# Designing a minibinder against a Pseudomonas short-chain dehydrogenase

The target is a short-chain dehydrogenase from Pseudomonas: MTNSPFIPLTAIDCTIPALLIDRNAPLDVLHANATARVLAVTQLMETFSSRDVQEADAVDLKHLSTTAMLLLRDGCDLLNVLGWRLQPR

The starting design is a 70-residue minibinder: PSEEELRQRAILAELDRLREAWSRELAEGERPFEELMSGPDSPEKRREFFEGVARLGEIMAKYDAAMGLR

Predicted structure:
């Protein structure tokens, strides 16, 4: 049970995991996956804030925010796996 | 301990500090996200959410730099 090579992503419902992190993946792969998700969010926010937002409606903002939170929560889970891998001993 | 061992300990401590700061910032962003999703459109709420995401990006950039020092 505790020796599974997979750590579940934080599930929306949290009772049945569907997406898993391979905790034995190379450190640079875990790091790249975390960075990619955070970068995707910051680039979207940067693009959105630099354009004329008066044409965006409330539905577009909710979709953008939901997408951002999904990616950021995944990033958090990946950073936590990295933290476990980088612990001394 | 050797100079290299002390350097590596400092890098690992910084990575752990940054991960904890990142997690804390994400947790603090949950309320602005929920308010944006459930309330009327507000430039103030939009700005609060975007600023939180920007802070998360800044912490991540420091994490990336520290990973490169390992």
């Amino acid at each position: 049970m505790t020796n599974s090579p997979f750590i579940p992503l934080t599930a929306i419902d949290c009772t049945i995991p569907a997406l898993l992190i391979d905790r034995n993946a190379p450190l640079d792969v875990l790091h790249a996956n975390a960075t990619a998700r955070v970068l995707a969010v910051t680039q979207l926010m940067e693009t959105f804030s630099s354009r004329d937002v008066q044409e965006a409606d409330a539905v577009d903002l909710k979709h953008l925010s939901t997408t951002a939170m999904l990616l950021l929560r995944d990033g958090c889970d990946l950073l936590n796996v990295l933290g476990w891998r980088l612990q001394p001993r | 301990p050797s100079e290299e061992e002390l350097r590596q300990r400092a890098i690992l401590a910084e990575l752990d500090r940054l991960r904890e700061a990142w997690s804390r910032e994400l947790a603090e962003g949950e309320r602005p996200f929920e308010e944006l999703m459930s309330g009327p459109d507000s430039p103030e709420k939009r700005r609060e959410f975007f600023e939180g995401v920007a802070r998360l990006g800044e912490i991540m950039a420091k994490y990336d730099a520290a990973m490169g020092l390992r």

All structures and binding effects described here come from computation rather than experiment.

## Contacts along the binder's two helices

Round 1 makes three substitutions in the starting design: F to N at position 33, E to G at position 48 and D to S at position 64. Binder F33 lies against target S65, T66 and M69, E48 has no steady partner, and D64 hydrogen-bonds to target H31 and T35. With these in place, predicted binding is far weaker. The variant has no reliable pose, so no single cause can be identified. The starting sequence remains the working design, on which each round builds until a variant improves on it.

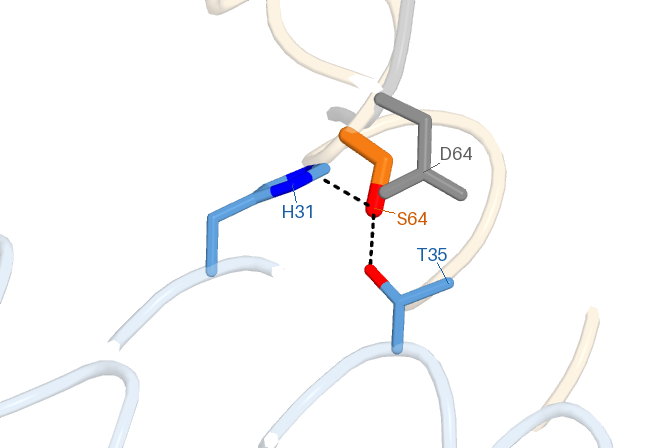
D to S at position 64, with the old side chain in gray, the new one in orange and target H31 and T35 in blue. Dashes in these pictures mark polar contacts in a single prediction; the text goes by what most predictions agree on, which may be fewer bonds.

Round 2 changes R to L at position 19, F to R at position 50 and M to D at position 67. Binder R19 rests on target L79 and hydrogen-bonds to N80; F50 meets target M45, F48 and L64; M67 touches target H31. Of the two sequences, the working design is by far the better predicted binder. The variant sits differently, with L19 on target V41, D67 paired with target K62 and R50 lacking a steady contact. Charges at two formerly nonpolar positions may disfavor the original pose.

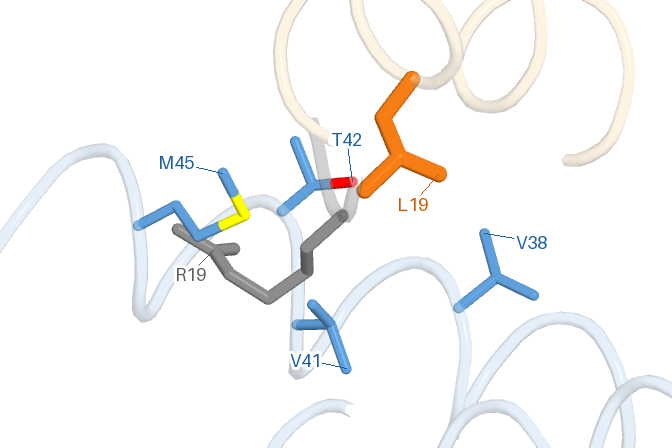
R to L at position 19 near target V38, V41, T42 and M45, with the old binder laid onto the new pose.

Round 3 changes M to K at position 37, F to K at position 49 and D to F at position 64. Binder M37 contacts target K62, F49 covers target M45, S65 and M69, and D64 bonds to target H31 and T35. In the model, the variant appears to bind much less tightly. Its placement is uncertain, but repulsion from target K62, a buried charge and lost hydrogen bonds could each contribute.

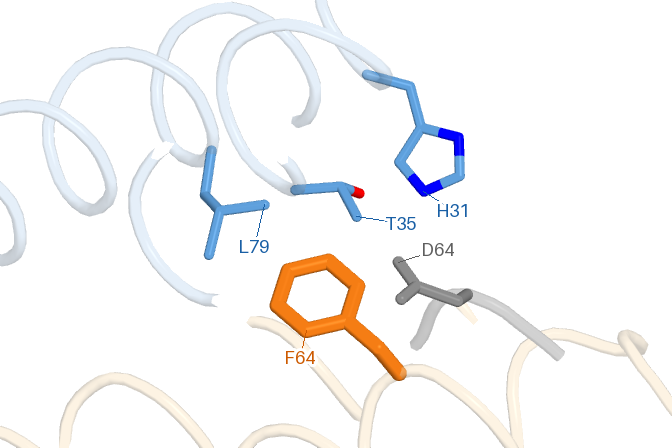
D to F at position 64 near target H31, T35 and L79, with the variant laid onto the earlier pose.

Round 4 changes only R to E at position 19, where arginine contacts target L79 and N80. The predicted effect on binding is strongly negative. E19 still leans on target L79, but the hydrogen bond to N80 is gone. A shorter, oppositely charged side chain that cannot donate hydrogen bonds probably replaces only part of what arginine does.

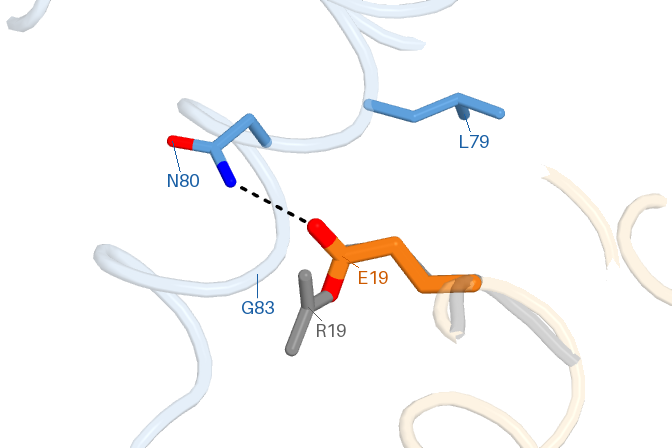
R to E at position 19 beside target L79, N80 and G83.

Round 5 replaces three aromatic residues: W to H at position 22, F to I at position 33 and F to V at position 50. Binder W22 spans target V38, L72, G75, C76 and L79, while F33 and F50 cover the patches around target M69 and M45, respectively. The binder's computed hold loosens greatly, and no dependable pose emerges. All three replacements are smaller, so together they may leave too much nonpolar surface uncovered.

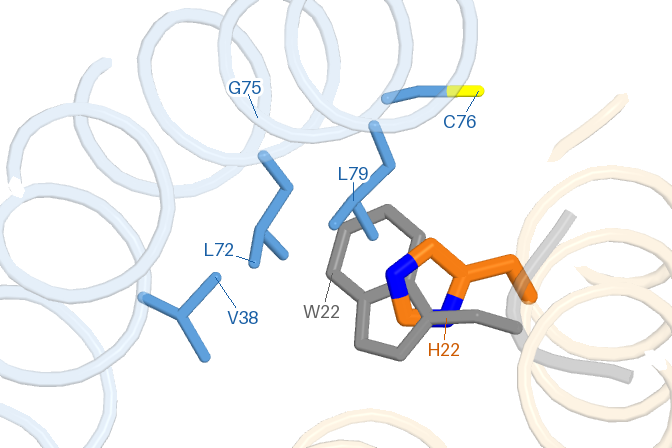
W to H at position 22 among target V38, L72, C76 and L79, with the variant laid onto the earlier pose.

## The two flanks of the interface

Round 6 combines F to N at position 33, M to N at position 37 and D to S at position 64. The old residues meet, in order, the target's S65, T66 and M69 patch, its K62, and its H31 and T35. The model suggests that affinity ends up far lower. Each replacement finds a hydrogen bond: N33 to target S65, N37 to target T66 and S64 to target H31. Their contacts with target K62 and T35 disappear, however, suggesting that bonds from small polar groups do not repay the lost fit.

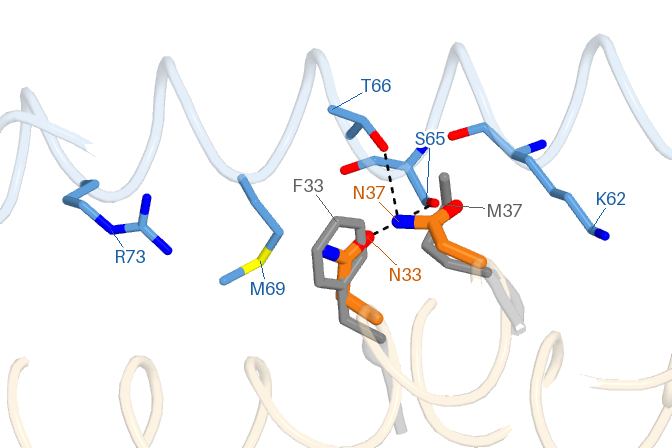
F to N at position 33 and M to N at position 37 near target K62, S65, T66 and M69.

Round 7 changes L to V at position 36, F to Y at position 49 and D to E at position 64. Binder L36 grazes target K62 and S65, F49 lies on target M45, S65 and M69, and D64 bonds to target H31 and T35. With these substitutions, modelled binding is far weaker than for the working design. The new contacts cannot be assigned with confidence. Burial of the tyrosine hydroxyl is one possible cost, though this round does not isolate it.

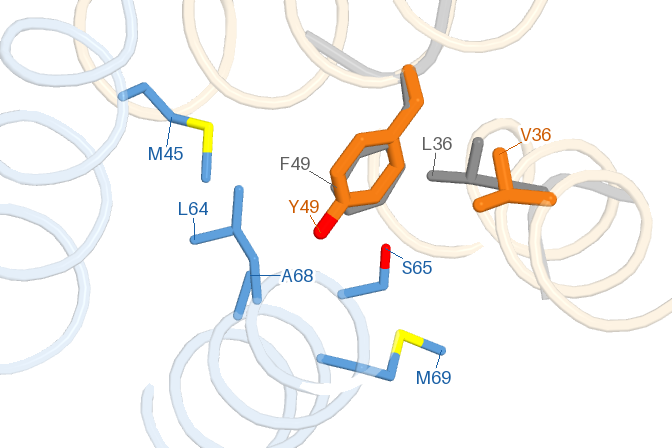
F to Y at position 49 and L to V at position 36 near target M45, L64, S65 and M69.

Round 8 changes Y to T at position 63, whose ring touches target H31, L79 and L82. Between this variant and the working design, the prediction heavily favors the working design. No trustworthy pose is found. The short, branched threonine probably cannot reach across the surface that the ring covers.

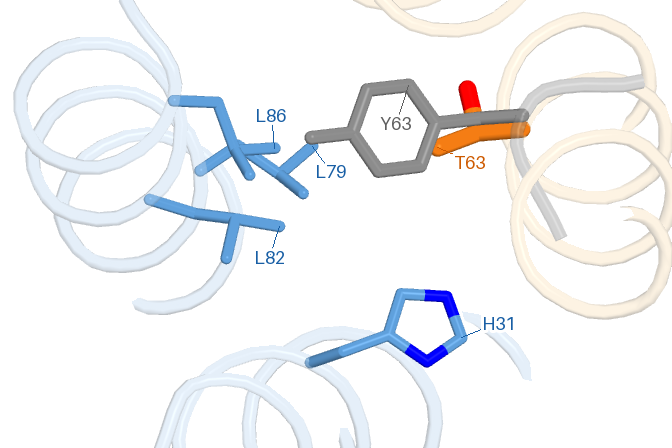
Y to T at position 63 near target H31, L79, L82 and L86.

Round 9 changes R to I at position 19, the partner of target L79 and N80. The binder is predicted to bind much less tightly, and its position on the target is unresolved. Like glutamate, isoleucine lacks arginine's reach and hydrogen-bond donors, which may explain both results.

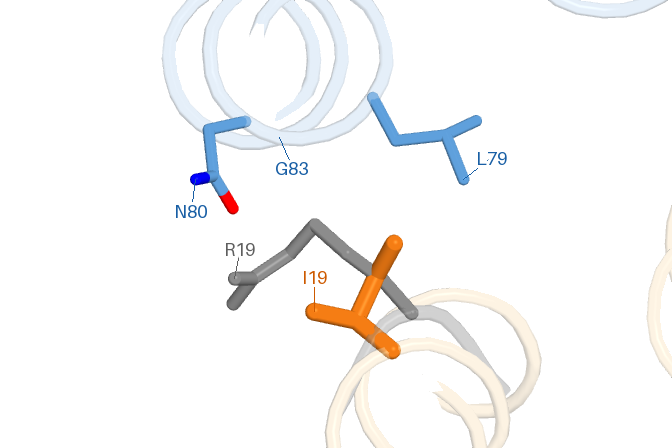
R to I at position 19 near target L79, N80 and G83, with the variant laid onto the earlier pose.

Round 10 changes R to Q at position 19, L to R at position 56 and D to N at position 64. Binder R19 contacts target L79 and N80, L56 touches target L72, and D64 bonds to target H31 and T35. The computed effect is strongly negative. Yet Q19 and N64 keep those hydrogen bonds, R56 still meets target L72, and binder R46 gains a bond to the backbone of target A56. Lost packing against target L79 and H31, or a charge beside L72, may matter, but the contacts do not fully explain the drop.

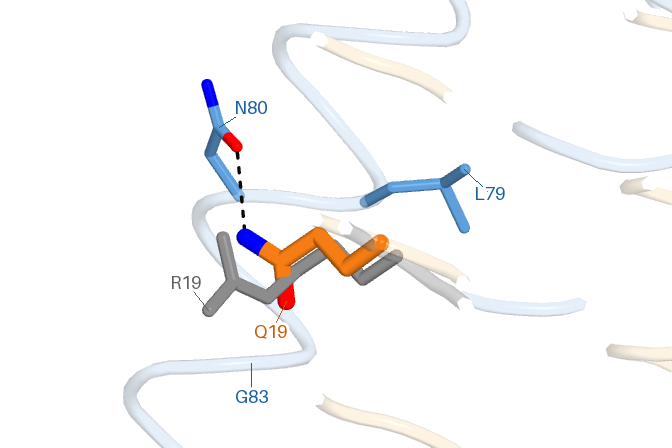
R to Q at position 19 beside target L79, N80 and G83.

## The target's loop and its neighboring helices

Round 11 changes R to K at position 46, which rests against target L61. The model puts affinity lower than before, though the loss is smaller than in the preceding rounds. K46 keeps the positive charge and touches both V53 and L61 of the target, so the contacts offer no clear reason.

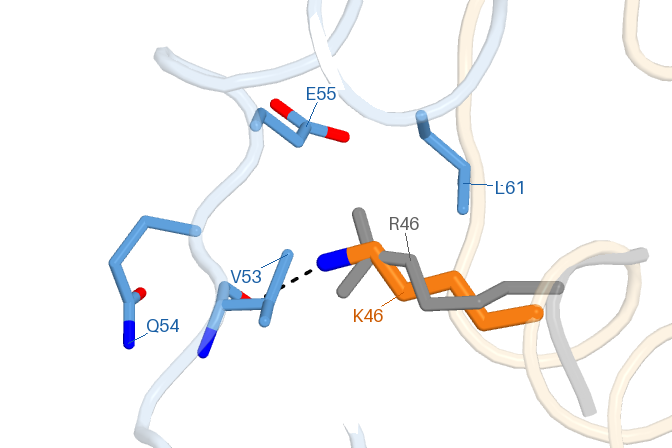
R to K at position 46 near target V53, Q54, E55 and L61.

Round 12 changes S to V at position 23, F to Y at position 50 and M to I at position 67. Binder S23 only brushes target C76 and N80, F50 sits among target M45, F48 and L64, and M67 touches target H31. With these in place, binding is expected to be far weaker. There is no convincing pose to inspect. A hydroxyl in a nonpolar patch could be costly, as could two beta-branched residues, which tend to suit helices poorly.

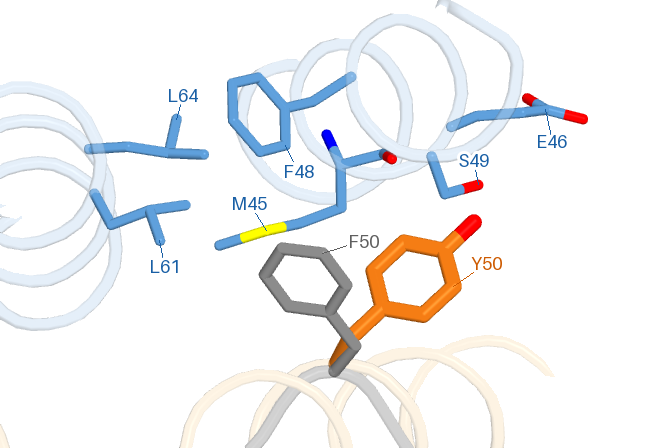
F to Y at position 50 near target M45, F48, L61 and L64, with the variant laid onto the earlier pose.

Round 13 changes M to Q at position 37. The methionine lies against target K62 and hydrogen-bonds to it through the binder's backbone. Of the variant and the working design, the better predicted binder is the variant. Q37 preserves both interactions and adds hydrogen bonds to target S65 and the backbone of target K62. Glutamine is about as long as methionine, so it plausibly keeps the fit while offering an amide to a polar neighborhood. The working design now carries Q37.

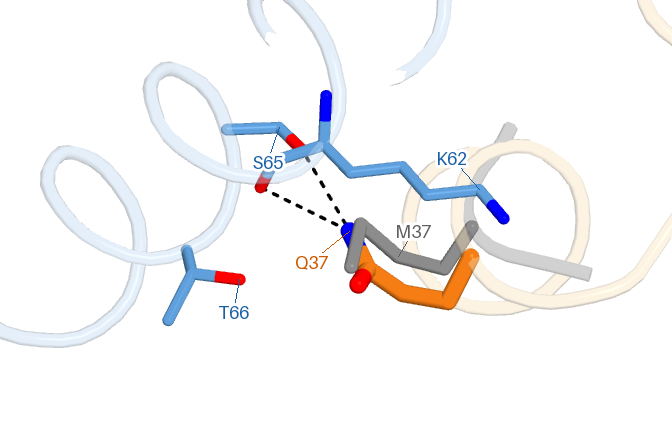
M to Q at position 37 beside target K62, S65 and T66.

## Along the target's C-terminal helix

Round 14 changes L to V at position 26, Y to H at position 63 and R to G at position 70. Binder L26 contacts target M69, L72, R73 and C76; Y63 contacts target H31, L79 and L82; R70 skims target L27 and L86. The predicted hold loosens sharply. V26 only grazes target C76, H63 bonds to target H31 but leaves both leucines, and G70 has no steady partner. Despite some new packing elsewhere, hydrogen bonds to target N80 and T35 also vanish. Reduced nonpolar coverage is a likely contributor.

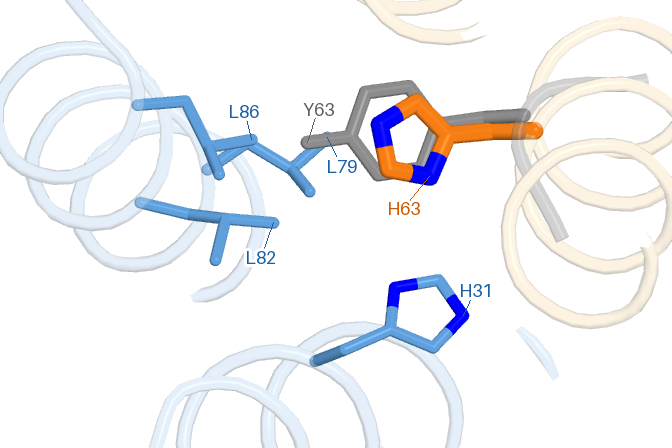
Y to H at position 63 near target H31, L79, L82 and L86.

Round 15 changes F to N at position 33 alone, removing the ring from target S65, T66 and M69. In the prediction, the variant binds much less tightly and has no well-defined pose. This substitution is thus damaging by itself in the current working design, and it may account for part of the losses in rounds 1 and 6. Despite its two hydroxyls, this patch seems to prefer a broad nonpolar partner.

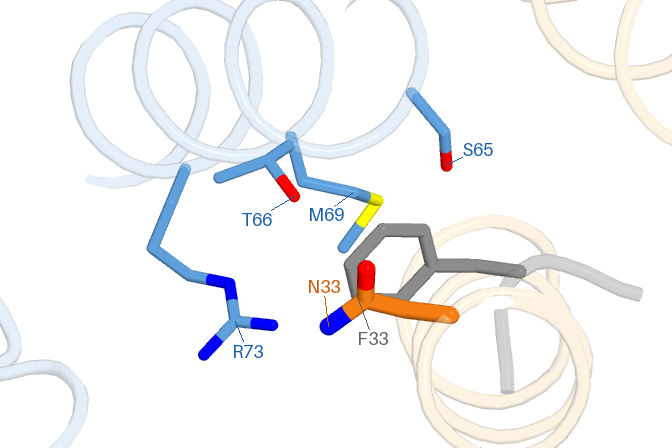
F to N at position 33 near target S65, T66, M69 and R73.

Round 16 changes R to Y at position 19, E to L at position 30 and R to K at position 47. Binder R19 contacts target L79 and N80, E30 forms a salt bridge with target R73, and R47 makes no lasting contact. The modelled effect is strongly negative, and the variant cannot be placed reliably. Leucine cannot form the salt bridge, which may compound the cost of losing R19.

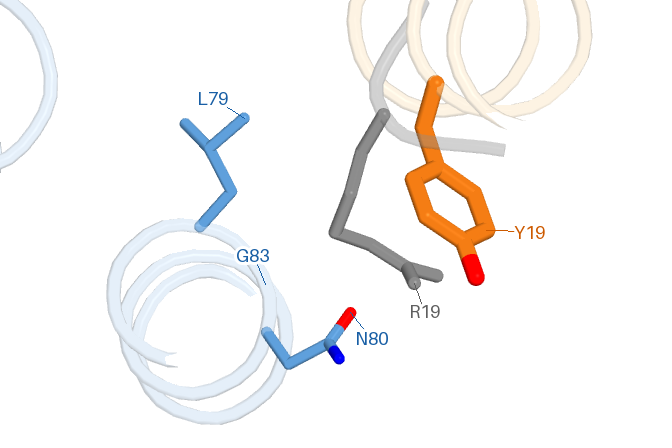
R to Y at position 19 near target L79, N80 and G83, with the variant laid onto the earlier pose.

## The surface between the target's helices

Round 17 changes W to Y at position 22, G to T at position 57 and M to F at position 60. Binder W22 contacts target V38, L72, C76 and L79; G57 scarcely reaches target V38 and T42; M60 contacts target A34, T35, V38 and L79. The model suggests that affinity is higher than before, and all three substitutions enter the working design.

Y22 stays against target V38, C76 and L79 and hydrogen-bonds to the backbone of target L72. T57 reaches target V41, and F60 keeps methionine's partners. Elsewhere, the binder gains packing against target Q54, S65 and L72, while giving up some against target H31 and the bond from Q37 to the backbone of target K62. Fuller packing, the new hydrogen bond and replacement of a flexible helical glycine could all help, but their contributions cannot be separated.

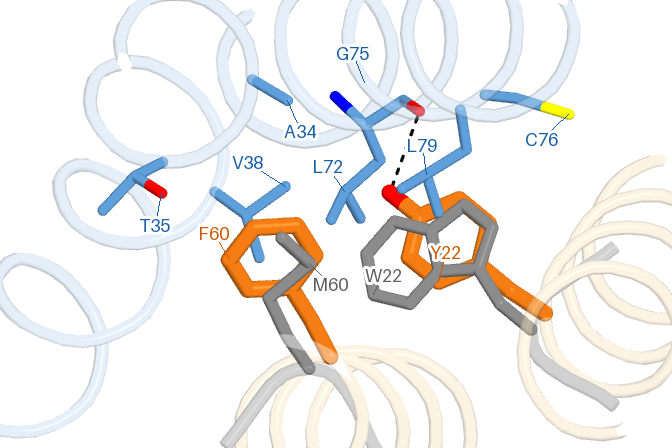
W to Y at position 22 and M to F at position 60 among target A34, T35, V38, L72, C76 and L79.

Round 18 changes L to F at position 56, which touches target L72. With phenylalanine in place, predicted binding is weaker than for the working design. F56 has the same partner, but other contacts shift. Binder Y22, Q37 and T57 gain interactions, whereas R46 and F50 lose touch with target V53, and F50 also leaves target S65. The larger ring may nudge the binder's second helix out of its best fit.

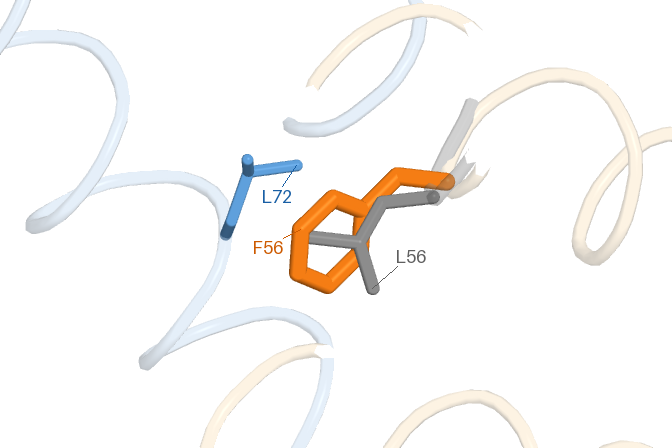
L to F at position 56 beside target L72.

Round 19 changes D to E at position 64, where aspartate now hydrogen-bonds only to target H31. Of the two designs, neither is predicted to be clearly the better binder. E64 bonds to and lies against both H31 and T35 of the target, while binder Y63 loses contact with target L82. The gain and loss may cancel, and the working design keeps D64.

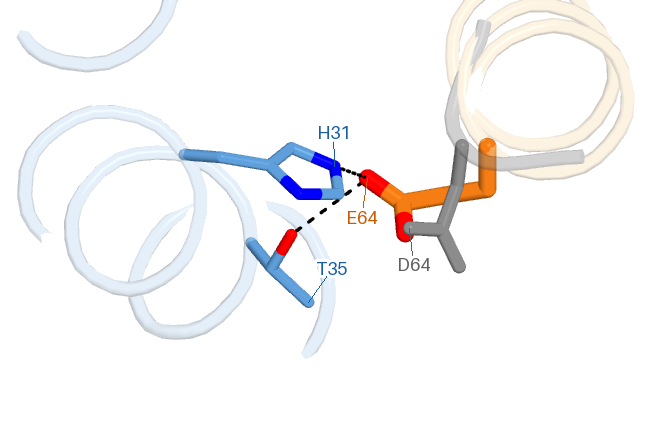
D to E at position 64 beside target H31 and T35.

## The interface as a whole

The best design overall is the one from round 17: PSEEELRQRAILAELDRLREAYSRELAEGERPFEELQSGPDSPEKRREFFEGVARLTEIFAKYDAAMGLR

It carries Y22, Q37, T57 and F60, has a confidently modelled interface, and is predicted to bind far better than the starting design.

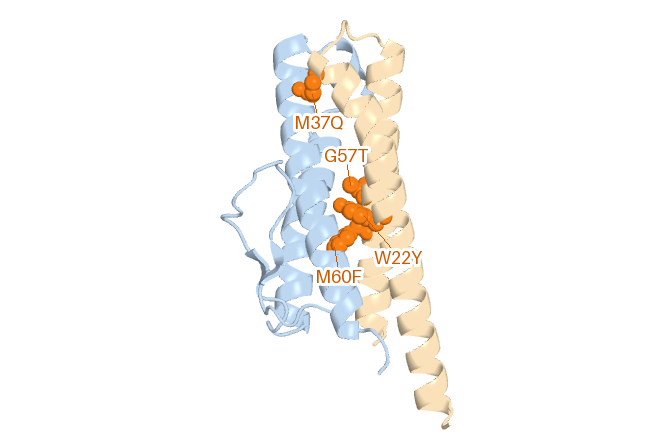
The whole final complex, with the target in pale blue, the binder in pale orange and side chains that differ from the start as orange spheres.

The predictions favor a binder that covers the target's helices with large nonpolar side chains. The clearest evidence is for binder F33 over target M69 and binder Y63 over target L79 and L82. Aromatic residues at binder positions 22, 49, 50 and 60, leucine at 26 and threonine at 57 extend this surface, although these are tested only in combination. Size has limits, since position 56 does better with leucine than with phenylalanine.

Around this core, the predictions favor polar residues that both pack and hydrogen-bond: arginine at binder position 19 for target L79 and N80, glutamine at 37 for target K62 and S65, and arginine rather than lysine at 46 beside the target's loop. Binder E30 pairs with target R73, and position 64 accepts either acidic residue opposite target H31. The predictions argue against shrinking the aromatic contacts, replacing R19 and, less directly, putting charges on the nonpolar face. An added hydrogen bond is most likely to help when the surrounding packing is preserved.